Q: The target is a SPOR domain-containing protein from Bacillota, and the binder is a nanobody. The site is awkward: greasy patches lie among both acidic and basic side chains, so a group that suits one neighbour may offend the next. Residues are numbered sequentially along each chain.
Target sequence: MAENNATEAQEPIKKAKAYEITSKAFEKRSEAAGEAAEAKIKGIAPVLVIEGGMYKLFYTTEPTKAAAEKLLKTIKDAGLSAEIKGLE
Starting binder sequence: EVQLVESGGGLVQTGDSLRLSCAASGSTGIISRMAWFRQAPGKQRELVARVRSDGSTAYADFAKVRFTISRDTAKQTVYLQMSSLRPEDTAVYYCAVVYKGNLYWGQGTQVTVSS

Co-folded model of the target and the binder:
């Protein structure tokens, strides 16, 4: 989402800074799948991602650090692993 | 400014294949990451796959068997080869790239998979 300029008729700027929220890296798919299932029971639907032979849960990308930190807190309060990474 | 042009979407039947393309223009340097996301009506936009400048890839679990991401660095183009399409793959597919620390999005291409 962009900062919602809420102004209409303007051509939006397509550029955004973004922050990615993921779990810790898991060595086994079953570990990541288990945490994803727990998250879904709690109403948080991550996507299981495979990268570099490791497994992670991808939660979302947020346009601001403040929005990312709010979601991070929600995920951690649910007892799940989470970290914020600015996109490089 | 980087601009992204997606193509290759369309209406297909269950079991069909599609290849999406996204060409990035306006960049003269290295695009560090190219990716596909999708968003179905009423759902959050979700990562499908990404590829970095060193060729390393990441796939969503739902995509790893049926979808293949690749990039052509000379054309600054990213592809998503989709096989064995299912109705749940119906979504707008968005190209995204990271260039000089900034994230750019395409406008999306519709993929509709009928029964």
């Amino acid at each position: 989402m962009a900062e919602n300029n809420a102004t209409e008729a303007q051509e939006p700027i397509k550029k955004a800074k973004a922050y990615e929220i993921t779990s810790k890296a898991f060595e086994k798919r079953s570990e990541a799948a288990g945490e994803a299932a727990e998250a879904k029971i709690k109403g948080i639907a991550p996507v299981l991602v495979i990268e570099g032979g490791m497994y992670k849960l991808f939660y979302t990308t947020e346009p601001t650090k403040a929005a990312a930190e709010k979601l991070l807190k929600t995920i951690k309060d649910a007892g799940l692993s989470a970290e914020i990474k600015g996109l490089e | 400014e980087v601009q992204l042009v997606e193509s290759g979407g369309g209406l297909v039947q269950t079991g069909d294949s599609l290849r999406l393309s996204c060409a990035a223009s306006g960049s003269t340097g290295i695009i560090s990451r190219m990716a596909w996301f999708r968003q179905a009506p009423g759902k959050q936009r979700e990562l499908v796959a990404r590829v970095r400048s060193d060729g390393s890839t990441a796939y969503a679990d739902f995509a790893k068997v049926r979808f293949t991401i690749s990039r052509d660095t000379a054309k600054q183009t990213v592809y998503l080869q989709m096989s064995s399409l299912r109705p749940e793959d119906t979504a707008v597919y968005y190209c995204a790239v990271v260039y000089k620390g900034n994230l750019y999005w395409g406008q999306g291409t519709q993929v509709t998979v009928s029964s």
How does the starting binder meet that problem?

A: Its framework residues Phe37 and Leu47 pack on the target's Phe58, while its Arg50 pairs with the target's Glu20 and Glu51. Its Asp61 pairs with target Arg29. The hard part is target Lys85, which lies close to two binder arginines, Arg33 and Arg52. Structures and binding effects alike are computed, judged by a model rather than measured in a laboratory.

Q: Take R52I and L103F together. Arg52, in CDR2, forms a salt bridge with target Glu51 but sits near the like charge of Lys85. Leu103, in CDR3, makes a backbone hydrogen bond with Ala16 and packs on Ala18 and Leu87. How should this variant be ranked against the parent sequence?

A: Below it, by prediction, so the parent sequence stays. Neither new side chain is placed confidently, so no new contacts can be read. Isoleucine offers nothing polar to Glu51 or Lys85, which may hurt, but the pair cannot be split into separate effects.

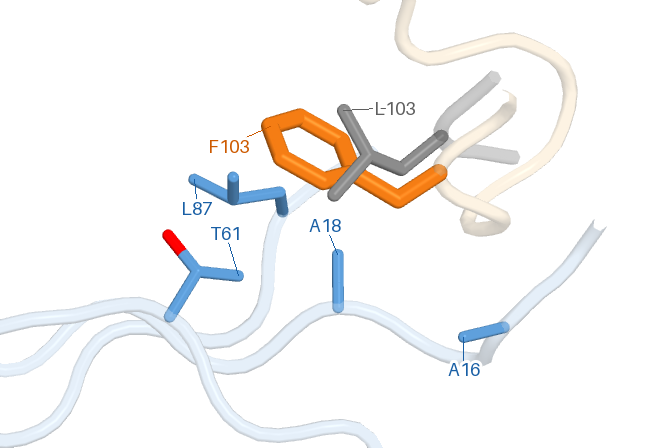
L103F in close-up, with the old side chain gray, the new one orange and target residues Ala16, Ala18, Thr61 and Leu87 blue. These views use one predicted model apiece and draw its polar contacts as dashes; the description keeps to bonds found in a majority of the models.

Q: Now R52Q alone, replacing the same arginine between Glu51 and Lys85. Can I order it without worrying about losing binding?

A: Yes, binding is predicted to improve, and R52Q joins the parent sequence. Gln52 touches Glu51 only lightly, so the salt bridge is gone, while Leu103 now also packs on target Thr61. A likely reason is that a neutral side chain relieves the repulsion from Lys85.

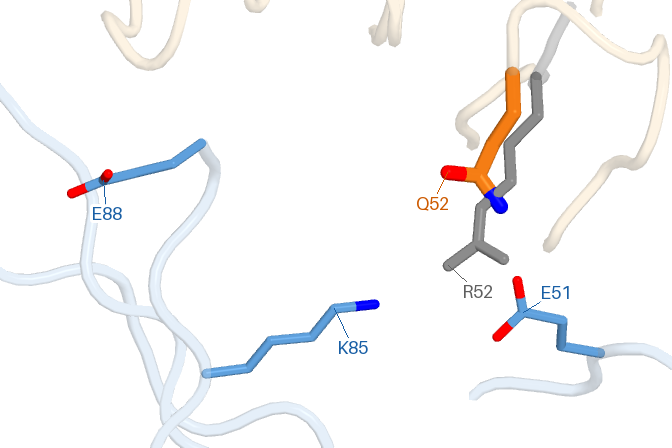
R52Q in close-up, with target residues Glu51, Lys85 and Glu88.

Q: Next is A58M. Ala58, in CDR2, packs on target Glu51. Does the substitution impair binding?

A: No, the model expects it to improve binding, and A58M is carried forward. Met58 still packs on Glu51 and now reaches Val49 too. The longer, apolar side chain probably gains from covering that valine.

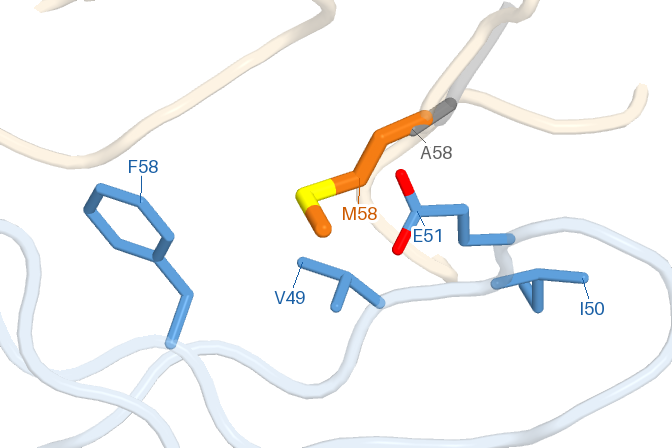
A58M in close-up, with target residues Val49, Ile50, Glu51 and Phe58.

Q: Then Y59P with Y104N. Tyr59, at the end of CDR2, makes a backbone hydrogen bond with target Ile50; Tyr104, in CDR3, packs on Lys15. Better binder, worse binder, or equivalent?

A: A much worse binder, by prediction, and the parent sequence is unchanged. Neither replacement has a trustworthy placement. Proline lacks a backbone N–H, which may endanger the pairing with Ile50, but the share due to Y104N remains unknown.

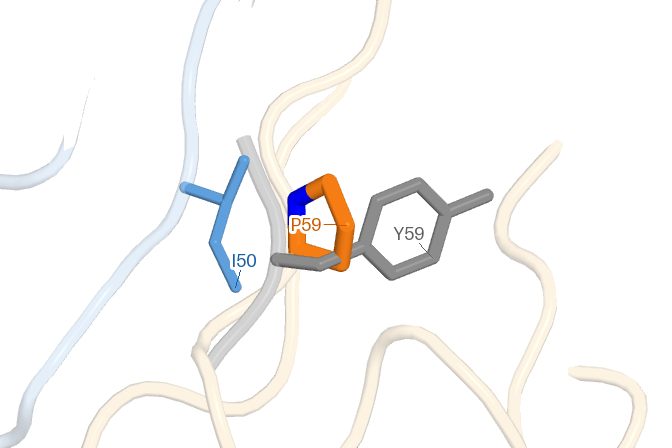
Y59P laid onto the earlier design's pose, with target residue Ile50.

Q: What about S32G plus L103I? Ser32, in CDR1, only grazes target Glu88. Leu103 keeps its backbone hydrogen bond with Ala16 and packs on Ala18 and Thr61. Does the pair improve affinity?

A: No, affinity is predicted to drop, and neither substitution is kept. Gly32 has no steady contact with the target. Ile103 retains the backbone hydrogen bond and packs on Ala16 and Ala18, but no longer on Thr61. That lost apolar contact may matter, though the two substitutions cannot be separated.

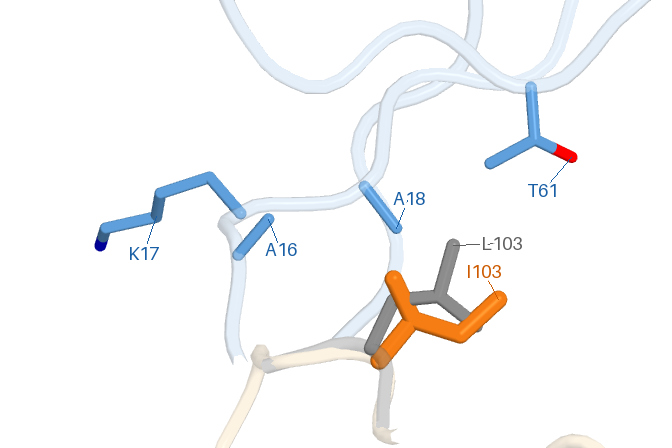
L103I in close-up, with target residues Ala16, Lys17, Ala18 and Thr61.

Q: Suppose N102R were present. Asn102, in CDR3, packs on target Lys15. Would this become a poorer binder?

A: No, about as good as before in the model's estimate; the parent sequence stays. Arg102 lightly touches Pro12, Ile13, Lys15 and Ala16. Gly101 gains a backbone hydrogen bond with Ala18, while Leu103 loses its own with Ala16 and its packing on Ala18. These gains and losses may simply offset each other.

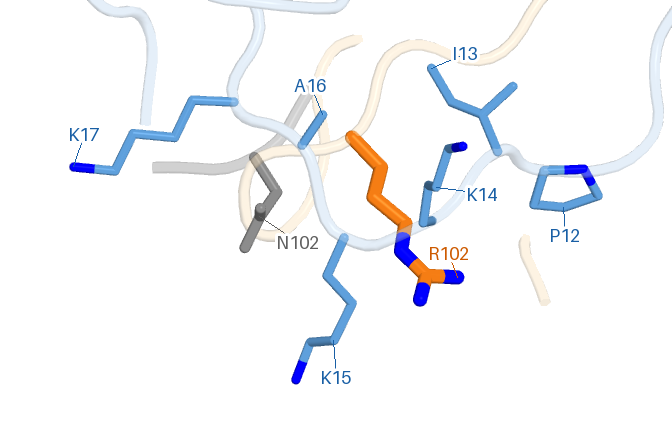
N102R in close-up, with target residues Pro12, Ile13, Lys14, Lys15, Ala16 and Lys17.

Q: Consider L103W, starting again from the leucine that bonds through its backbone to Ala16 and packs on Ala18 and Thr61. Where does it rank?

A: Level with the parent sequence, by prediction, so it isn't adopted. Trp103 keeps all those contacts and adds packing on Glu20 and Leu87. Val98 also packs on Ala18, and Gly101 gains a backbone hydrogen bond there. The contacts don't explain why this larger interface earns no better ranking.

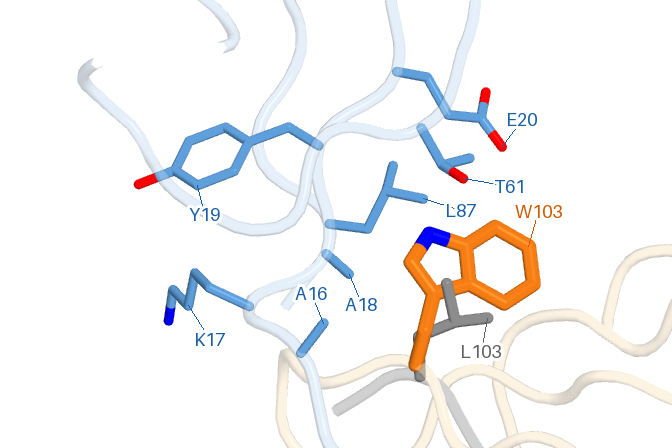
L103W in close-up, with target residues Ala16, Lys17, Ala18, Tyr19, Glu20, Thr61 and Leu87.

Q: G101D is next. Gly101, in CDR3, lightly touches target Ala16, Lys17, Ala18, Leu87 and Glu88. Can it be ordered safely?

A: No, binding is predicted to fall heavily, and the glycine stays. Asp101 has no confident placement, so its contacts are unknown. Glycine has no side chain, so the added bulk may be hard to fit in this close spot.

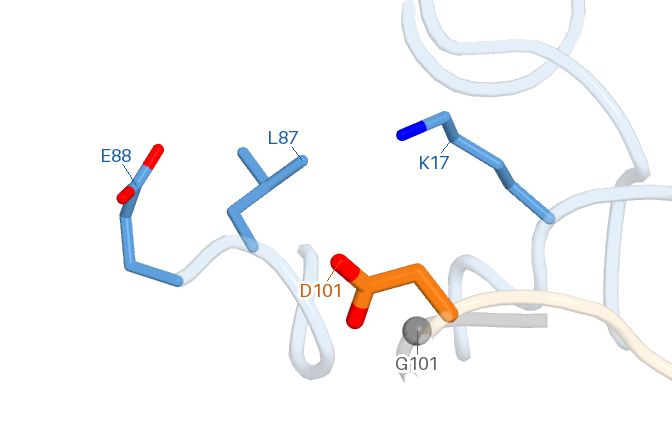
G101D in close-up, with target residues Lys17, Leu87 and Glu88.

Q: Now R33W and Y99D together. Arg33, in CDR1, pairs with target Glu20 and packs on Leu87, but lies near the like charge of Lys85. Tyr99, in CDR3, has no steady target contact. Is binding impaired?

A: No, it is predicted to improve, and both substitutions enter the parent sequence. Trp33 hydrogen-bonds to Glu20 and packs on Thr61 and Leu87; Asp99 still has no steady contact. Gln52 now hydrogen-bonds to Lys85, Val98 packs on Ala18, and Gly101 makes a backbone hydrogen bond with Lys17. Leu103 loses its backbone bond with Ala16 and its packing on Ala18. Removing a positive charge near Lys85 probably helps, but the pair was not tested apart.

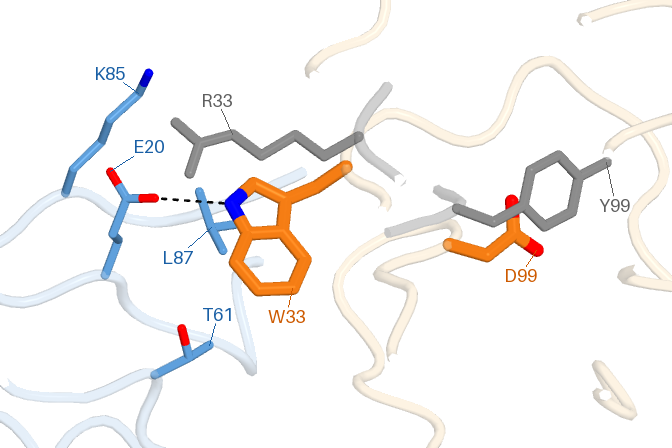
R33W and Y99D in close-up, with target residues Glu20, Thr61, Lys85 and Leu87.

Q: How does V98K fare? Val98, in CDR3, packs on target Ala18 and Leu87.

A: As a far worse binder, by prediction, so valine stays. Lys98 cannot be placed with confidence. A charged group is probably a poor replacement where the old residue met apolar neighbours.

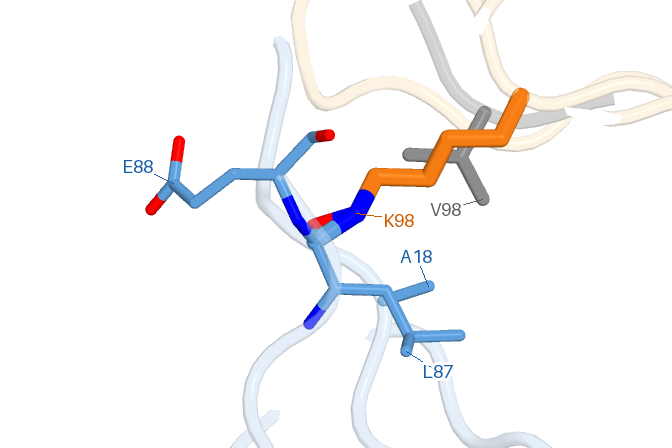
V98K in close-up, with target residues Ala18, Leu87 and Glu88.

Q: And M58Y, which replaces the methionine packed on target Val49 and Glu51? Does it improve affinity?

A: No, affinity is predicted to drop sharply, and Met58 stays. Tyr58 has no reliable pose. Its bulkier, more rigid ring may fit less easily than methionine's flexible chain, but no contacts are available to confirm that.

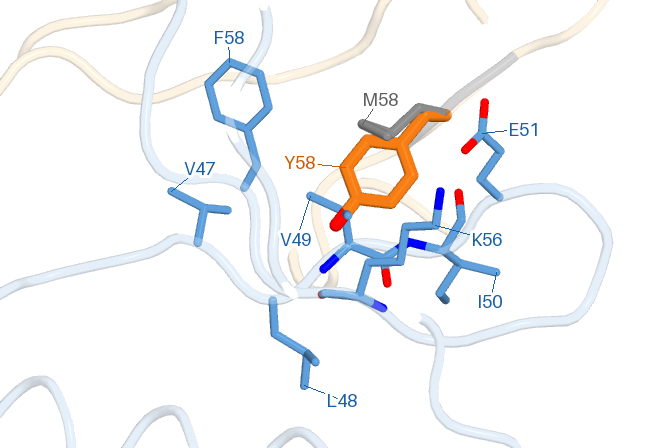
M58Y laid onto the earlier design's pose, with target residues Val47, Leu48, Val49, Ile50, Glu51, Lys56 and Phe58.

Q: Suppose V98Q were present, a polar but uncharged replacement for the valine on Ala18 and Leu87. Would the binder be poorer?

A: Yes, much poorer in the model's prediction, and the parent sequence holds. Gln98 also lacks a confident placement. Its polarity is a plausible problem beside those apolar residues, even without a charge.

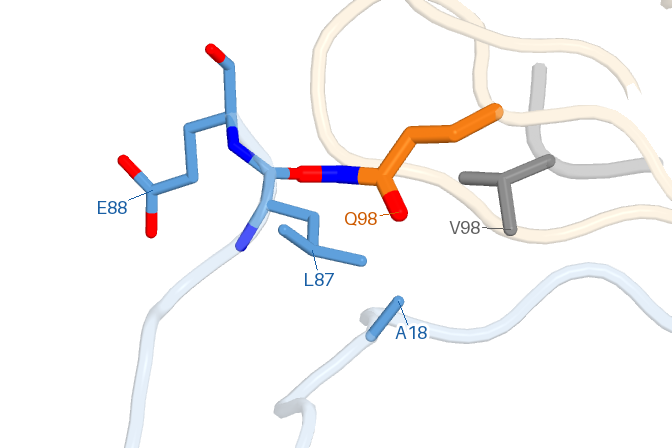
V98Q in close-up, with target residues Ala18, Leu87 and Glu88.

Q: V98L keeps that position apolar but makes the side chain larger. How should it rank?

A: Below the parent sequence, by prediction, so it is set aside. Leu98 packs on Leu87 but not Ala18. Leu103 regains its backbone bond with Ala16 and packing on Ala18, and Tyr104 packs on Lys15. Against that, Trp33 loses its hydrogen bond to Glu20 and its packing on Thr61, and Arg50 loses its salt bridge with Glu51. The extra size may disturb the neighbouring contacts.

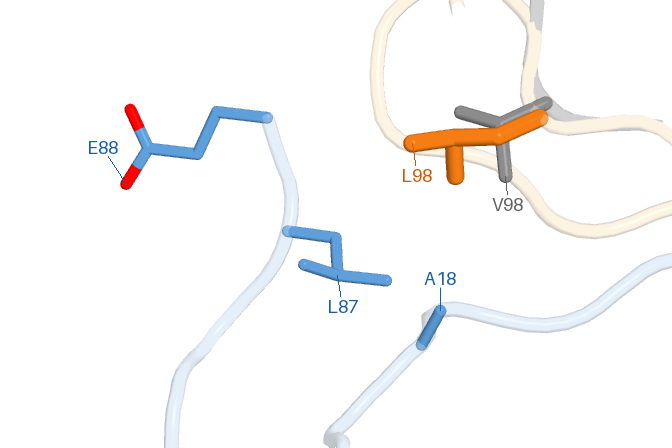
V98L with the old binder laid onto the new pose, and target residues Ala18, Leu87 and Glu88.

Q: What of Q52E? Gln52 now hydrogen-bonds to target Lys85. Is it safe to order?

A: No, binding is predicted to drop, and glutamine remains. Glu52 does form a salt bridge with Lys85, but it also sits near the like charge of Glu51. That repulsion probably offsets the gain.

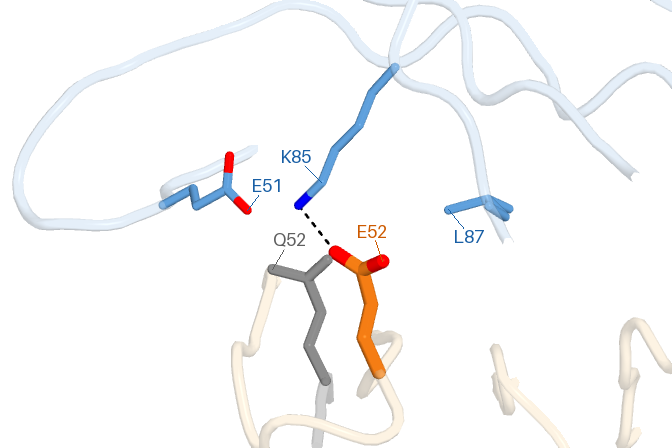
Q52E in close-up, with target residues Glu51, Lys85 and Leu87.

Q: Y59F removes only a hydroxyl from the residue whose backbone bonds with target Ile50. Does that impair binding?

A: Yes, by prediction, and tyrosine stays. Phe59 keeps the backbone hydrogen bond. Met58 gains packing on target Phe58, and Asp61 on Arg29, but Gly101 loses its backbone bonds with Lys17 and Ala18. Tyr59's hydroxyl has no listed target contact, so the cause is unclear.

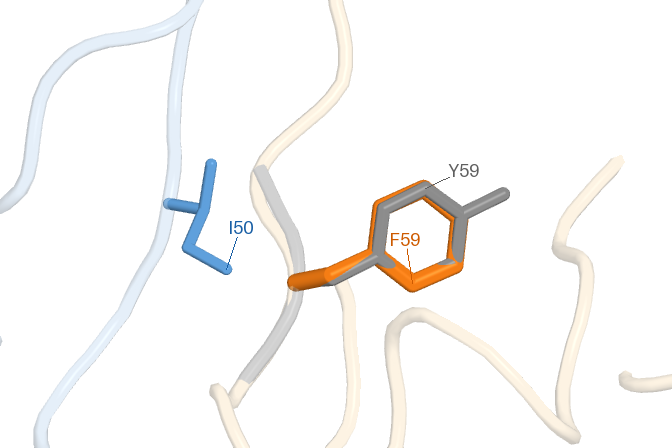
Y59F in close-up, with target residue Ile50.

Q: Evaluate W33R with L103F. Trp33 hydrogen-bonds to target Glu20 and packs on Thr61 and Leu87; Leu103 packs on Thr61.

A: A far worse binder, the model predicts, so neither is kept. Arg33 pairs with Glu20 and packs on Leu87, but returns a positive charge near Lys85. Phe103 makes a backbone hydrogen bond with Ala16 and packs on Ala18 and Thr61. Elsewhere, Gln52 loses Lys85, Val98 loses Ala18, and Gly101 loses its backbone bond with Lys17. Repulsion at Lys85 may contribute, but the effects are not separable.

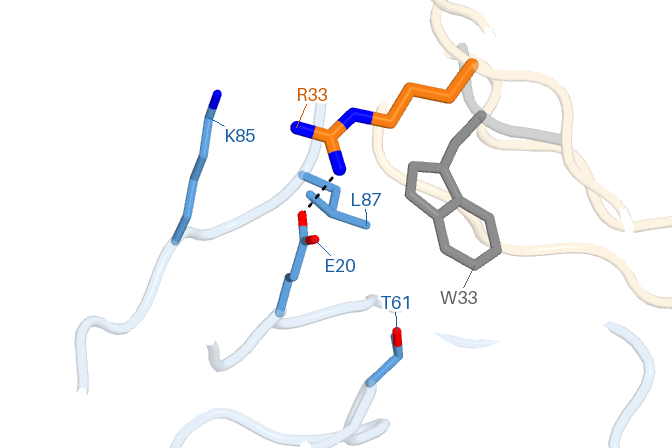
W33R in close-up, with target residues Glu20, Thr61, Lys85 and Leu87.

Q: Would Y59F combined with G101P improve affinity? Tyr59 has its backbone bond with Ile50, and Gly101 has backbone bonds with Lys17 and Ala18.

A: No, a large drop is predicted, and the parent sequence stands. Phe59 keeps its bond, but Pro101 only grazes Ala16, Lys17, Ala18 and Leu87. Lys100 gains packing on Glu88, and Leu103 regains Ala16 and Ala18. Ser32 loses a hydrogen bond to the backbone of Glu88, and Trp33 loses Glu20 and Thr61. Y59F alone was predicted to do less harm, so G101P probably adds to it, perhaps because proline has no backbone N–H.

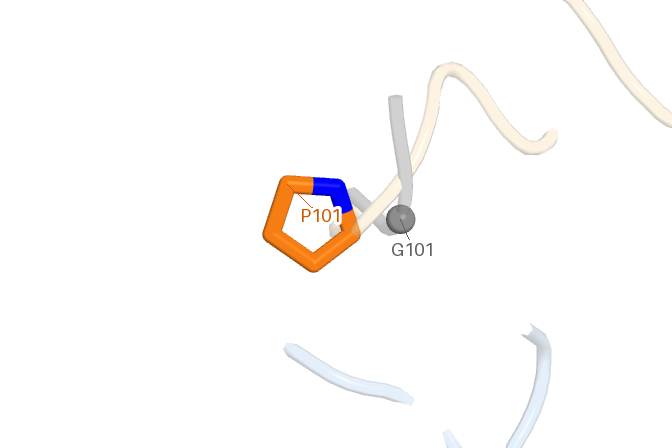
G101P with the old binder laid onto the new pose; no target residue is close enough to be drawn.

Q: Suppose T57V were present. Thr57, in CDR2, lightly touches target Ile50, Glu51 and Gly52. Does the binder become poorer?

A: No, a better one is predicted, and T57V joins the parent sequence. Val57 makes the same light contacts, while neighbouring Met58 gains packing on Phe58. That added apolar contact may help, though Val57's own contacts do not explain the result.

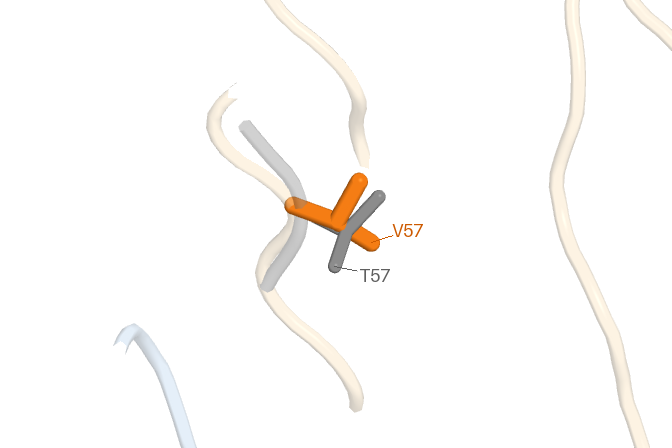
T57V in close-up; no target residue is close enough to be drawn.

Q: And L103M, where Leu103 packs on target Thr61 and Pro63? How does it rank?

A: Below the parent sequence, by prediction, so leucine stays. Met103 still packs on Thr61 but loses Pro63. The smaller apolar contact is a likely reason.

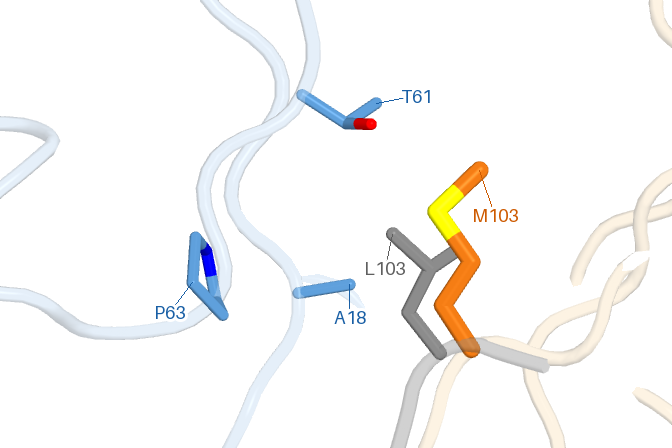
L103M in close-up, with target residues Ala18, Thr61 and Pro63.

Q: Which design comes out on top, then?

A: The parent sequence carrying R33W, R52Q, T57V, A58M and Y99D, predicted to bind far better than the starting binder.
Best design sequence: EVQLVESGGGLVQTGDSLRLSCAASGSTGIISWMAWFRQAPGKQRELVARVQSDGSVMYADFAKVRFTISRDTAKQTVYLQMSSLRPEDTAVYYCAVVDKGNLYWGQGTQVTVSS

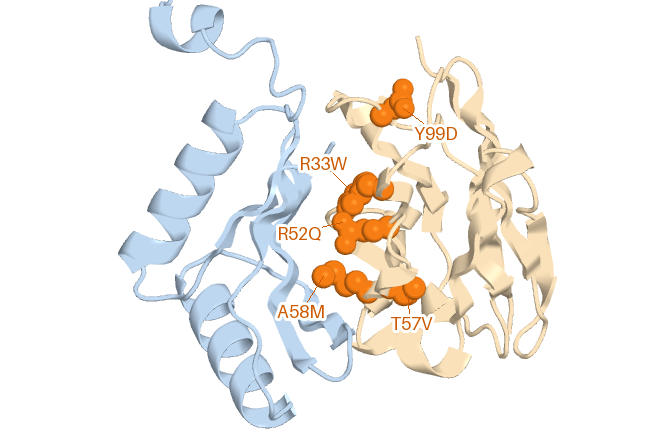
The whole complex, target pale blue and binder pale orange, with side chains that differ from the start shown as orange spheres.

Q: So what does this target want from a binder?

A: The predictions favor a compact apolar residue at 98, against Ala18 and Leu87: valine beats leucine, and lysine and glutamine fare far worse. Position 58 favors flexible, apolar methionine over alanine or tyrosine. Between Glu51 and Lys85, position 52 favors neutral, polar glutamine; either charge ranks lower. Tryptophan at 33 looks suited to Glu20, Thr61 and Leu87, but it arrived with Y99D, so its own share is uncertain.

Keep glycine at 101 and tyrosine at 59, whose backbones bond with the target. Leucine serves well at 103; tryptophan merely equals it, and methionine is worse. Isoleucine and phenylalanine there were tried only in pairs. Valine is favored at 57, for reasons that remain unclear, and 102 tolerates arginine. Arg50, facing Glu20 and Glu51, and Asp61, facing Arg29, look like useful charge pairs, as do Phe37 and Leu47 as apolar cover for Phe58, but none of these was varied. Above all, avoid positive charge near Lys85, negative charge near Glu51, and polar groups against Ala18 and Leu87.